# Nanobody substitutions against bacteriophage Gp15

The target is the bacteriophage Gp15 protein from Bacillota.

Target sequence: MNLLIDLAPITVDIDGIEYGINSDFRTSILFELLMQDNEINEEYKIINALELYYPVVPTNINEAVEKILWFYRCGKDISYQKRNAKCKGGTQIYSFEHDDDYIYSAFLDQYGVDLQDIDYLHWWKFKAMFKSLKEDNEIVKIMGYRSIDLSKIKAKEEKMHYRKMKELYKIPKNISASEEAKLKNIEEALLSGKDLMNLL

Starting nanobody, numbered sequentially along the chain: QVQLQESGGGLVQAGGSLRLSCAASGTIFVLYDFGWYRQAPGKERELVAGIDTDGDTNYADSVKSRFTISRDNAKNTVYLQMNSLKPEDTAVYYCAADFMFSFEEDYWGQGTQVTVSS

The two are predicted to dock like this:
């Protein structure tokens, strides 16, 4: 996939049928927050993810989930998604829940884009812009602190500095009441637009 | 509930190869990260190789370039290809799974013995 030549996808093909997929960046942020919520069981995460992405949910559930992952991963080429995703032994380096003001400010400062004022931004374009944020943005500095390997720092004072920064910008593990409110908003949006129970 | 079943372990001479398999059932396979762990007698369980939902891999330094983890989403199976085996690779090997973005819930197989003779 080449963003200079090809239009970013707004549909997926499942069993020869073309399905619309909600492609705005906010949908994919909500998906990430849903999947990160330790208080929601896996079955509910799957159901809510399908309702979040598909105006008309495909009957082939396994393929529908695979296409969600393909879409969320921007066709596989977003390297900062790998840094944030858990692969055994990895650490989370950013959070849309806890870093939202840093990310919002970075887009406004670097691109002149007010993420609260735009009606639509395709997820793949959002991720490309996020990947291209410069080092003078606070979110990029914070991600650097979270990702640095303290064992490779020789200077004692520098090591102590980065240890303090890692602790200062540590992403909390417990889900807040604001995350519970966001989950209710997801449910309300899904019910207002579509009743998945009638399709199943 | 995710169920994991390892196979492919056994006795092999040093320098040999084995391929471990982990069949997963009871879930939507593509939503899980998988890992192979090993535990030698008297030692702590250690991560050998991991593979996430988009197919990206990581390896312990002691097995890098000799071991390859892979997943086949059509067969709901994770593999560990082990080449150039050494006696120090002798351990019980376990398959483990986590739901994507989960840090708290792990599912484990029963383990398969790998023994490398000199």
């Amino acid at each position: 996939m080449n963003l200079l030549i090809d239009l970013a996808p707004i549909t997926v093909d499942i069993d020869g049928i073309e399905y619309g997929i909600n492609s705005d960046f906010r949908t994919s942020i909500l998906f990430e927050l849903l999947m990160q919520d330790n208080e929601i069981n896996e079955e509910y995460k799957i159901i809510n993810a399908l309702e979040l992405y598909y105006p008309v949910v495909p009957t082939n559930i396994n393929e529908a989930v695979e296409k969600i992952l393909w879409f969320y991963r921007c066709g596989k080429d977003i390297s900062y998604q790998k840094r944030n995703a858990k692969c055994k032994g990895g650490t989370q380096i950013y959070s849309f829940e806890h870093d939202d003001d840093y990310i919002y400010s970075a887009f406004l400062d670097q691109y002149g884009v007010d993420l609260q004022d735009i009606d639509y931004l395709h997820w793949w374009k959002f991720k490309a812009m996020f990947k291209s944020l410069k080092e003078d943005n606070e979110i990029v500095k914070i991600m650097g602190y979270r990702s640095i390997d303290l064992s490779k720092i020789k200077a004692k004072e520098e090591k102590m500095h980065y240890r303090k920064m890692k602790e200062l910008y540590k992403i909390p593990k417990n889900i807040s009441a604001s995350e519970e409110a966001k989950l209710k908003n997801i449910e309300e949006a899904l019910l207002s637009g579509k009743d998945l129970m009638n399709l199943l | 509930q995710v169920q994991l079943q390892e196979s492919g372990g056994g006795l092999v001479q040093a320098g040999g190869s084995l391929r471990l398999s982990c069949a997963a059932s009871g879930t939507i396979f593509v939503l899980y990260d998988f890992g192979w762990y090993r535990q030698a007698p008297g030692k702590e369980r250690e991560l050998v190789a991991g593979i996430d939902t988009d197919g990206d891999t990581n390896y312990a330094d002691s097995v890098k370039s000799r071991f390859t983890i892979s997943r086949d989403n059509a067969k709901n199976t994770v593999y560990l290809q082990m080449n150039s085996l050494k006696p120090e690779d002798t351990a019980v090997y376990y398959c483990a799974a986590d739901f994507m973005f989960s840090f708290e819930e792990d599912y484990w197989g029963q383990g398969t013995q790998v023994t490398v003779s000199s």

All structures and effects described here were predicted by computer and evaluated at the binding interface, not measured.

## Isoleucine 28 to valine, phenylalanine 101 to tryptophan

The first candidate underperformed the starting design in silico. In the starting nanobody, Ile28 in CDR1 rested against the target's Ile46 and Val65, while Phe101 in CDR3 nestled among its Glu32, Met35, Gln36, Tyr72 and Ala85. Valine shortens one hydrophobic side chain and tryptophan enlarges the other, so either could have spoiled the fit. The variant could not be placed reliably, and the starting design remained the current lead.

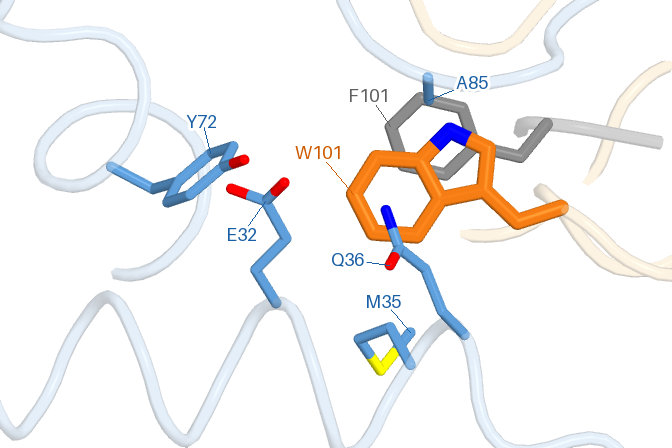
Phenylalanine 101 to tryptophan near the target's Met35, Gln36 and Tyr72, with the old side chain gray, the new one orange and target residues blue. Here and below, any dashes link polar atoms that lie close in one sampled model; some don't hold up in repeat predictions, and the text doesn't count them.

## Alanine 96 to glycine, phenylalanine 99 to tyrosine, methionine 100 to arginine

Predicted affinity fell sharply with these CDR3 substitutions, which were dropped. Ala96 had only grazed the target's Lys88, but Phe99 had packed against its Met35, Glu42 and Lys45, and Met100 against its Leu69. A charged arginine beside that leucine is a plausible problem, as is the flexibility of glycine. With no dependable model of the complex, the effects could not be separated.

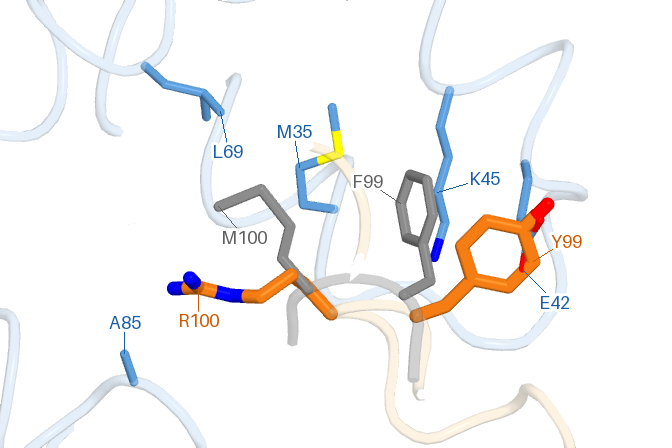
Methionine 100 to arginine and phenylalanine 99 to tyrosine, overlaid on the earlier pose near the target's Met35, Glu42, Lys45 and Leu69.

## Aspartate 52 to asparagine

This CDR2 candidate performed on a par with the current lead in silico and was not kept. Aspartate had leaned on the target's Cys87, whereas asparagine only brushed Ala85, Lys86 and Cys87. The two side chains are similar in shape, so the negative charge seemed to matter little.

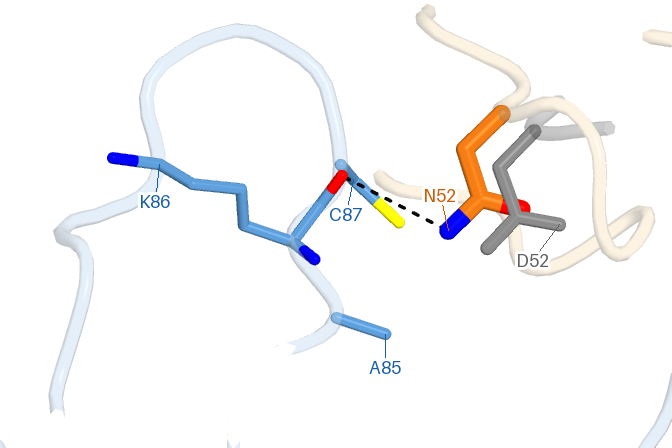
Aspartate 52 to asparagine beside the target's Ala85, Lys86 and Cys87.

## Leucine 31 to aspartate

This CDR1 substitution was expected to reduce affinity greatly and was discarded. Leu31 had sat on a hydrophobic patch formed by the target's Ile46, Val65 and Leu69. No trustworthy pose emerged for aspartate, probably because a short, charged group sheds water at a high cost and gains little from such neighbors.

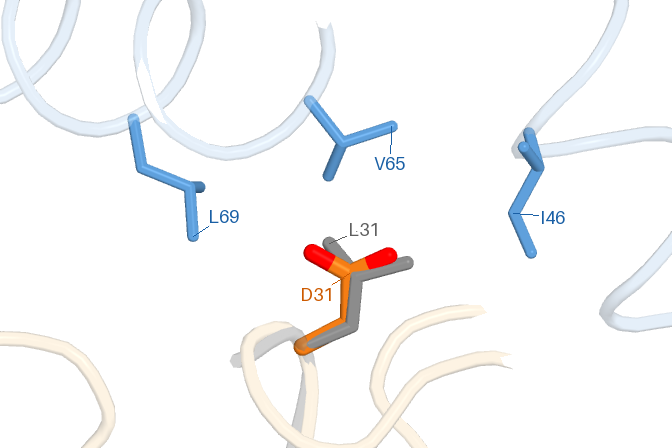
Leucine 31 to aspartate, overlaid on the earlier pose with the target's Ile46, Val65 and Leu69.

## Phenylalanine 101 to glutamate

Here the candidate heavily underperformed the current lead in silico, so phenylalanine stayed. Glutamate removed the ring that had lain against the target's Met35 and Tyr72, and may have brought a negative charge close to its Glu32. Both are reasonable explanations, though the variant's position on the target was uncertain.

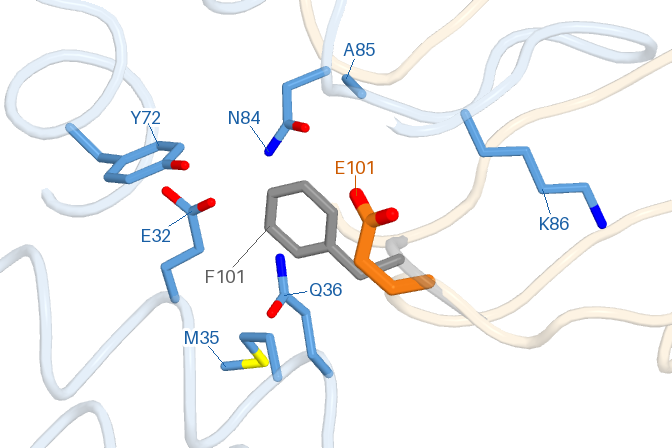
Phenylalanine 101 to glutamate, overlaid on the earlier pose near the target's Glu32, Met35 and Tyr72.

## Aspartate 33 to proline

Predicted affinity decreased steeply, and the substitution was set aside. Asp33 in CDR1 had made only glancing contact with the target's Lys86 and Lys88, which hardly explains the loss. The variant had no reliable pose, but proline restricts the backbone and may have distorted the loop carrying the nanobody's Leu31 and Tyr32.

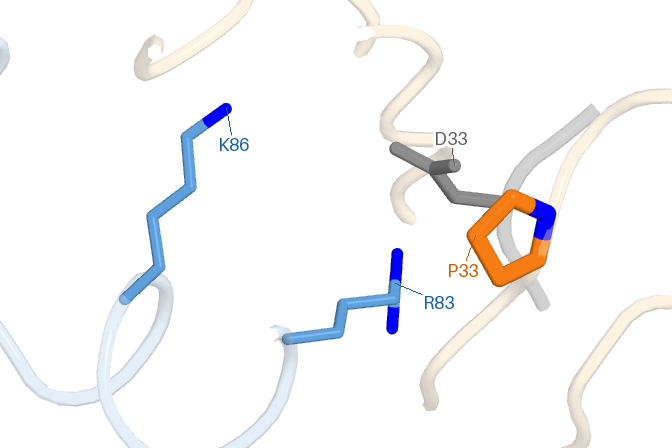
Aspartate 33 to proline near the target's Arg83 and Lys86.

## Tyrosine 107 to isoleucine

This CDR3 candidate was expected to have much lower affinity and went no further. Tyr107 had formed a hydrogen bond with the target's Glu42, which isoleucine's side chain cannot do. Losing that bond, or the ring's support for the loop, could explain why no convincing complex was obtained.

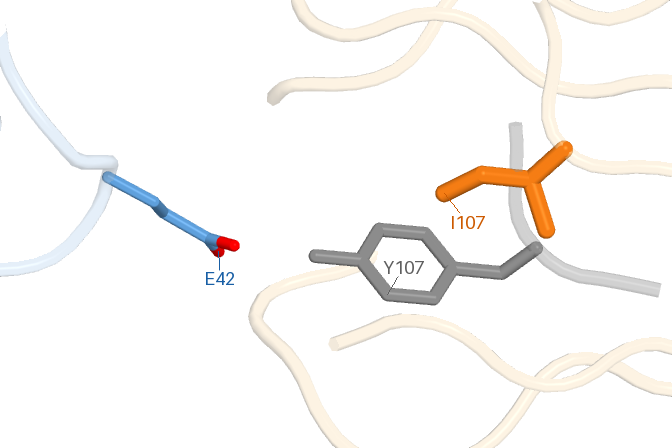
Tyrosine 107 to isoleucine beside the target's Glu42.

## Leucine 31 to glutamine

Glutamine underperformed by a wide margin in silico, leaving the current lead unchanged. Like aspartate, it yielded no dependable pose in place of leucine's packing on the target's Ile46, Val65 and Leu69. Since glutamine is neutral, the two results suggested that this patch disfavors polar side chains, charged or not.

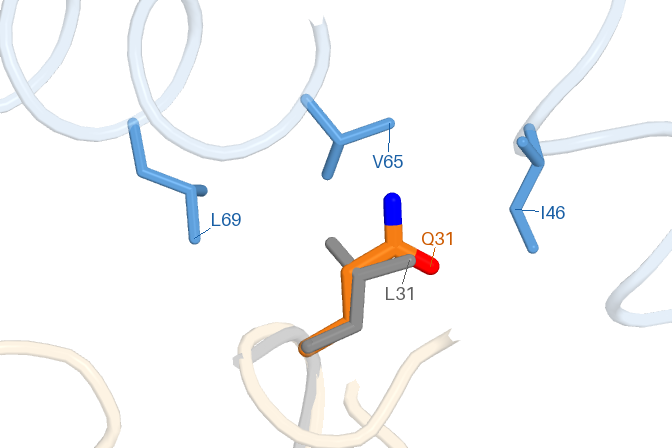
Leucine 31 to glutamine, overlaid on the earlier pose with the target's Ile46, Val65 and Leu69.

## Aspartate 54 to glycine, phenylalanine 99 to tyrosine

Predicted affinity increased, and this candidate became the current lead. Tyr99 kept phenylalanine's packing on the target's Met35 and added hydrogen bonds to that residue's backbone and to Lys45. In CDR2, glycine gave up aspartate's contact with the target's Arg73.

The nanobody also shifted, bringing its Thr27 and the backbone of its Ile28 into hydrogen bonds with the target's Glu42, while Ile28 and Leu31 left the target's Val65. Tyrosine's hydroxyl is an appealing explanation for the gain, but neither substitution was tested alone, and Tyr99 had also appeared in the unsuccessful second candidate.

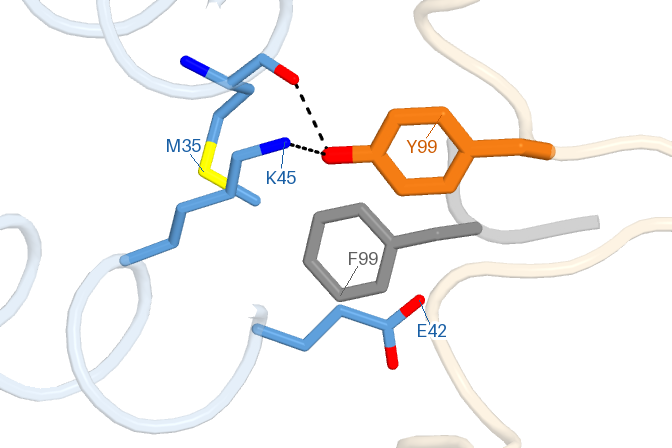
Phenylalanine 99 to tyrosine with the target's Met35, Glu42 and Lys45.

## Tyrosine 32 to histidine, aspartate 52 to isoleucine, phenylalanine 103 to glutamate

Together these substitutions were expected to reduce affinity, and none was retained. Tyr32 had both packed against and hydrogen-bonded to the target's Glu42, while histidine made no lasting contact. Phe103 in CDR3 had spread over the target's Lys86, Gly90, Thr91 and Gln92, of which glutamate kept only Gly90.

Ile52 did pack against the target's Ile78 and Tyr80, improving on aspartate's faint contacts. However, the pose moved and the nanobody's Leu31 lost the target's Leu69. The losses apparently outweighed the gains.

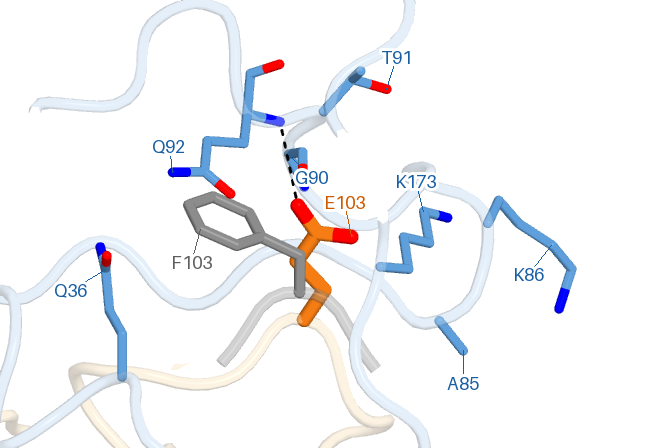
Phenylalanine 103 to glutamate near the target's Lys86, Gly90, Thr91 and Gln92.

## Tyrosine 32 to lysine

Lysine underperformed in silico and was not adopted. It formed a salt bridge with the target's Glu42, replacing tyrosine's hydrogen bond and packing. But the nanobody moved, its Leu31 slipped off the target's Met35, and its Tyr99 lost the hydrogen bonds to Met35 and Lys45. The ring probably helped position its neighbors in a way that charge pairing could not.

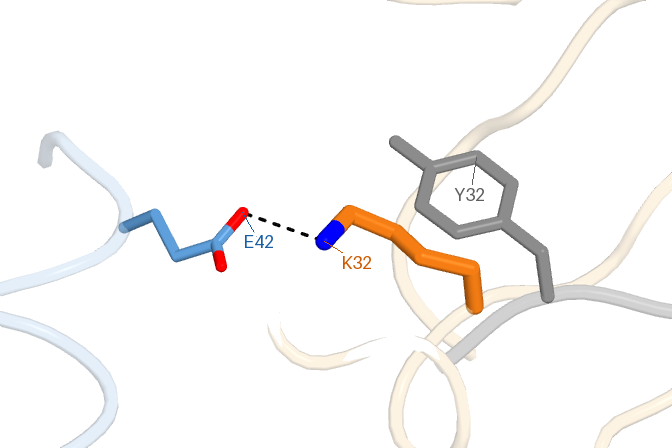
Tyrosine 32 to lysine beside the target's Glu42.

## Aspartate 52 to serine

This candidate outperformed the current lead in silico and replaced it. Aspartate had been only loosely in touch with the target's Ile78, Ser79 and Gln81, whereas serine formed a hydrogen bond with Asp77. A small, neutral hydroxyl likely suits that acidic neighbor better than another carboxylate does. As the pose adjusted, the nanobody's Asp33 and framework Tyr37 engaged the target's Tyr80, and its Thr53 lost a hydrogen bond to Arg73.

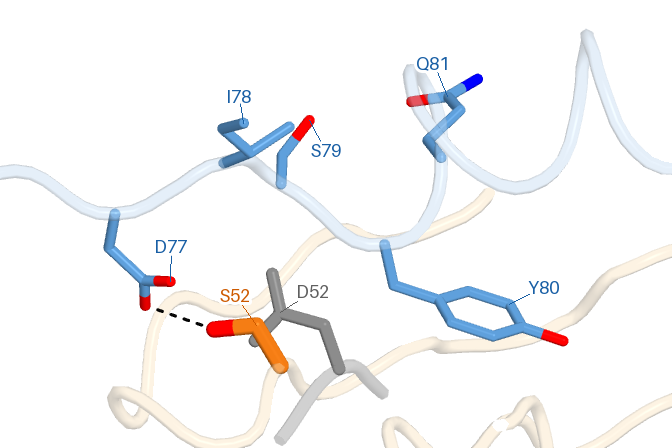
Aspartate 52 to serine beside the target's Asp77 to Gln81.

## Phenylalanine 34 to leucine, threonine 53 to serine, aspartate 98 to tryptophan

These substitutions were expected to enhance affinity, and all were carried into a new current lead. In CDR3, Trp98 traded aspartate's salt bridge with the target's Arg83 for packing against it, a pairing that suits a broad aromatic ring. In CDR1, Leu34 lost phenylalanine's light touch on the target's Tyr80. In CDR2, Ser53 stayed marginal like threonine, skimming the target's Leu69 and Arg73.

The pose shifted again. The nanobody's Val30 settled on the target's Glu66 and Leu69, and its Asp33 bonded to Ser79, while the recent Tyr80 contacts disappeared. No single substitution could be credited.

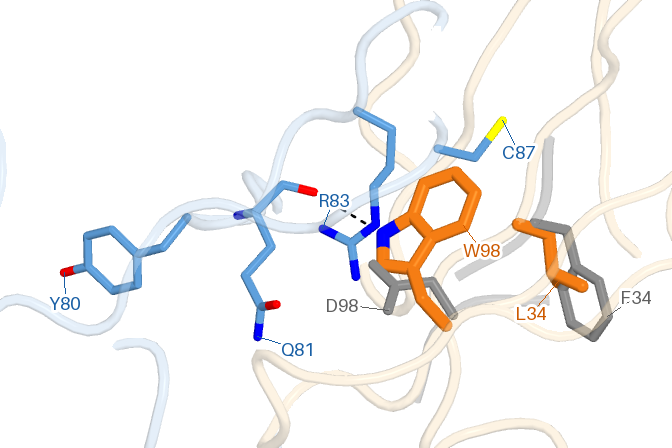
Aspartate 98 to tryptophan and phenylalanine 34 to leucine near the target's Tyr80, Gln81, Arg83 and Cys87.

## Valine 30 to serine

A large decrease in predicted affinity ruled out this CDR1 substitution. Serine made a hydrogen bond to the target's Glu66 but gave up valine's packing on Glu66 and Leu69. Farther away, the nanobody's Ser52 lost its hold on the target's Asp77 and Ser79, and its Met100 lost a backbone bond to Gln81. The new bond seemed a poor exchange for nonpolar packing.

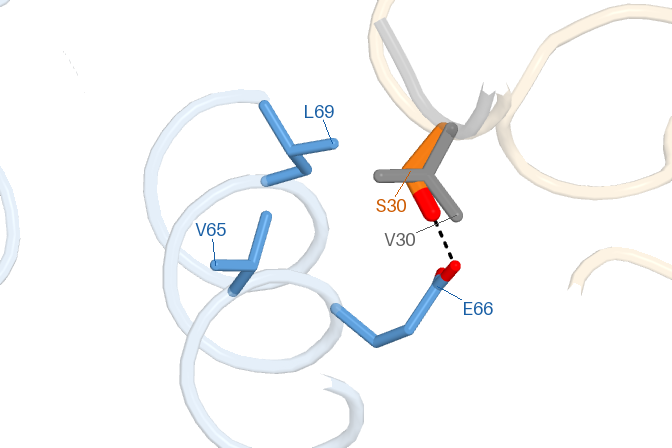
Valine 30 to serine with the target's Val65, Glu66 and Leu69.

## Tyrosine 99 to aspartate, serine 102 to threonine

This CDR3 pair substantially underperformed in silico and was abandoned. Asp99 kept none of tyrosine's interactions with the target's Met35 and Lys45. Ser102 had made a backbone hydrogen bond to the target's Gln81, while threonine merely grazed Met35. The nanobody's Val30 and Leu31 also came off the target's Leu69 as the pose changed. Losing the ring is a likely cause, though threonine may have contributed.

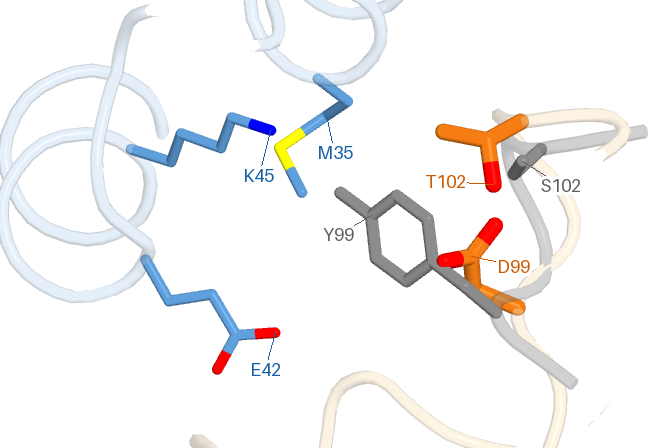
Tyrosine 99 to aspartate and serine 102 to threonine near the target's Met35, Glu42 and Lys45.

## Serine 53 to aspartate

Predicted affinity was essentially unchanged, so the current lead kept serine. Aspartate replaced faint contacts with a salt bridge to the target's Arg73 and a hydrogen bond to its Ser79. The contacts alone do not explain the flat result, although the cost of shedding water may have offset them.

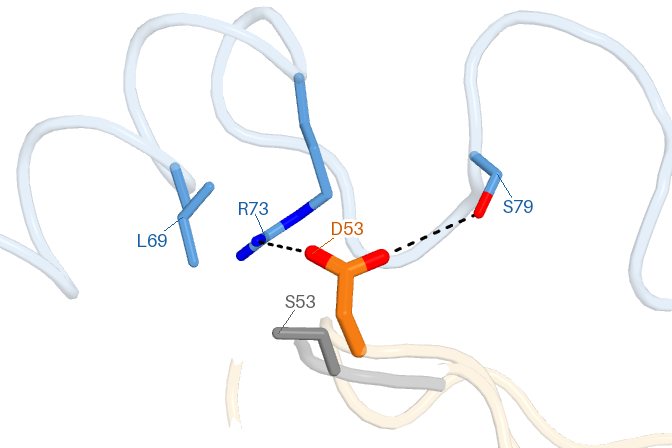
Serine 53 to aspartate with the target's Leu69, Arg73 and Ser79.

## The resulting design

The best design carried Leu34, Ser52, Ser53, Gly54, Trp98 and Tyr99. It far outperformed the starting nanobody in silico, and its interface was predicted with confidence.

Final sequence: QVQLQESGGGLVQAGGSLRLSCAASGTIFVLYDLGWYRQAPGKERELVAGISSGGDTNYADSVKSRFTISRDNAKNTVYLQMNSLKPEDTAVYYCAAWYMFSFEEDYWGQGTQVTVSS

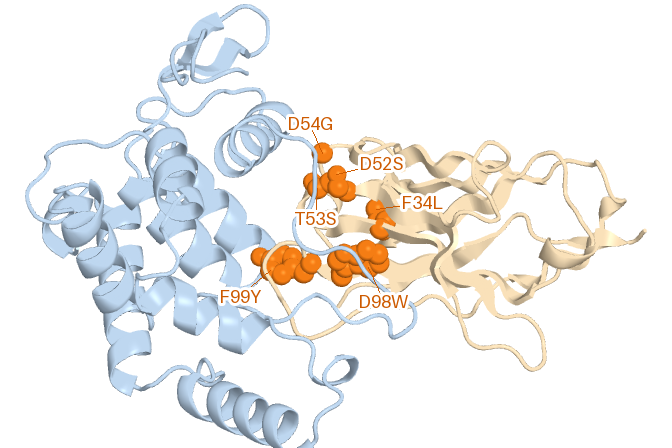
The final complex, with the target pale blue, the nanobody pale orange and side chains that differ from the start shown as orange spheres.

## What Gp15 wants from a binder

The predictions favor hydrophobic side chains on the target's helices around Met35, Ile46, Leu69 and Tyr72, supplied by the nanobody's Val30, Leu31, Met100 and Phe101. Alongside them, they favor rings that can also form hydrogen bonds: Tyr32 against the target's Glu42, and Tyr99 against its Met35 and Lys45.

Along the target's loop from Asp77 to Gln92, the modelled preference is for a small hydroxyl side chain at nanobody position 52. Trp98 and Phe103 added aromatic packing there, though neither position was tested alone.

The predictions argue against polar replacements at nanobody positions 30 and 31, glutamate at 101, proline at 33 and isoleucine at 107. They also caution against giving up packing for a polar bond, since both lysine at 32 and serine at 30 gained one and still lowered predicted affinity.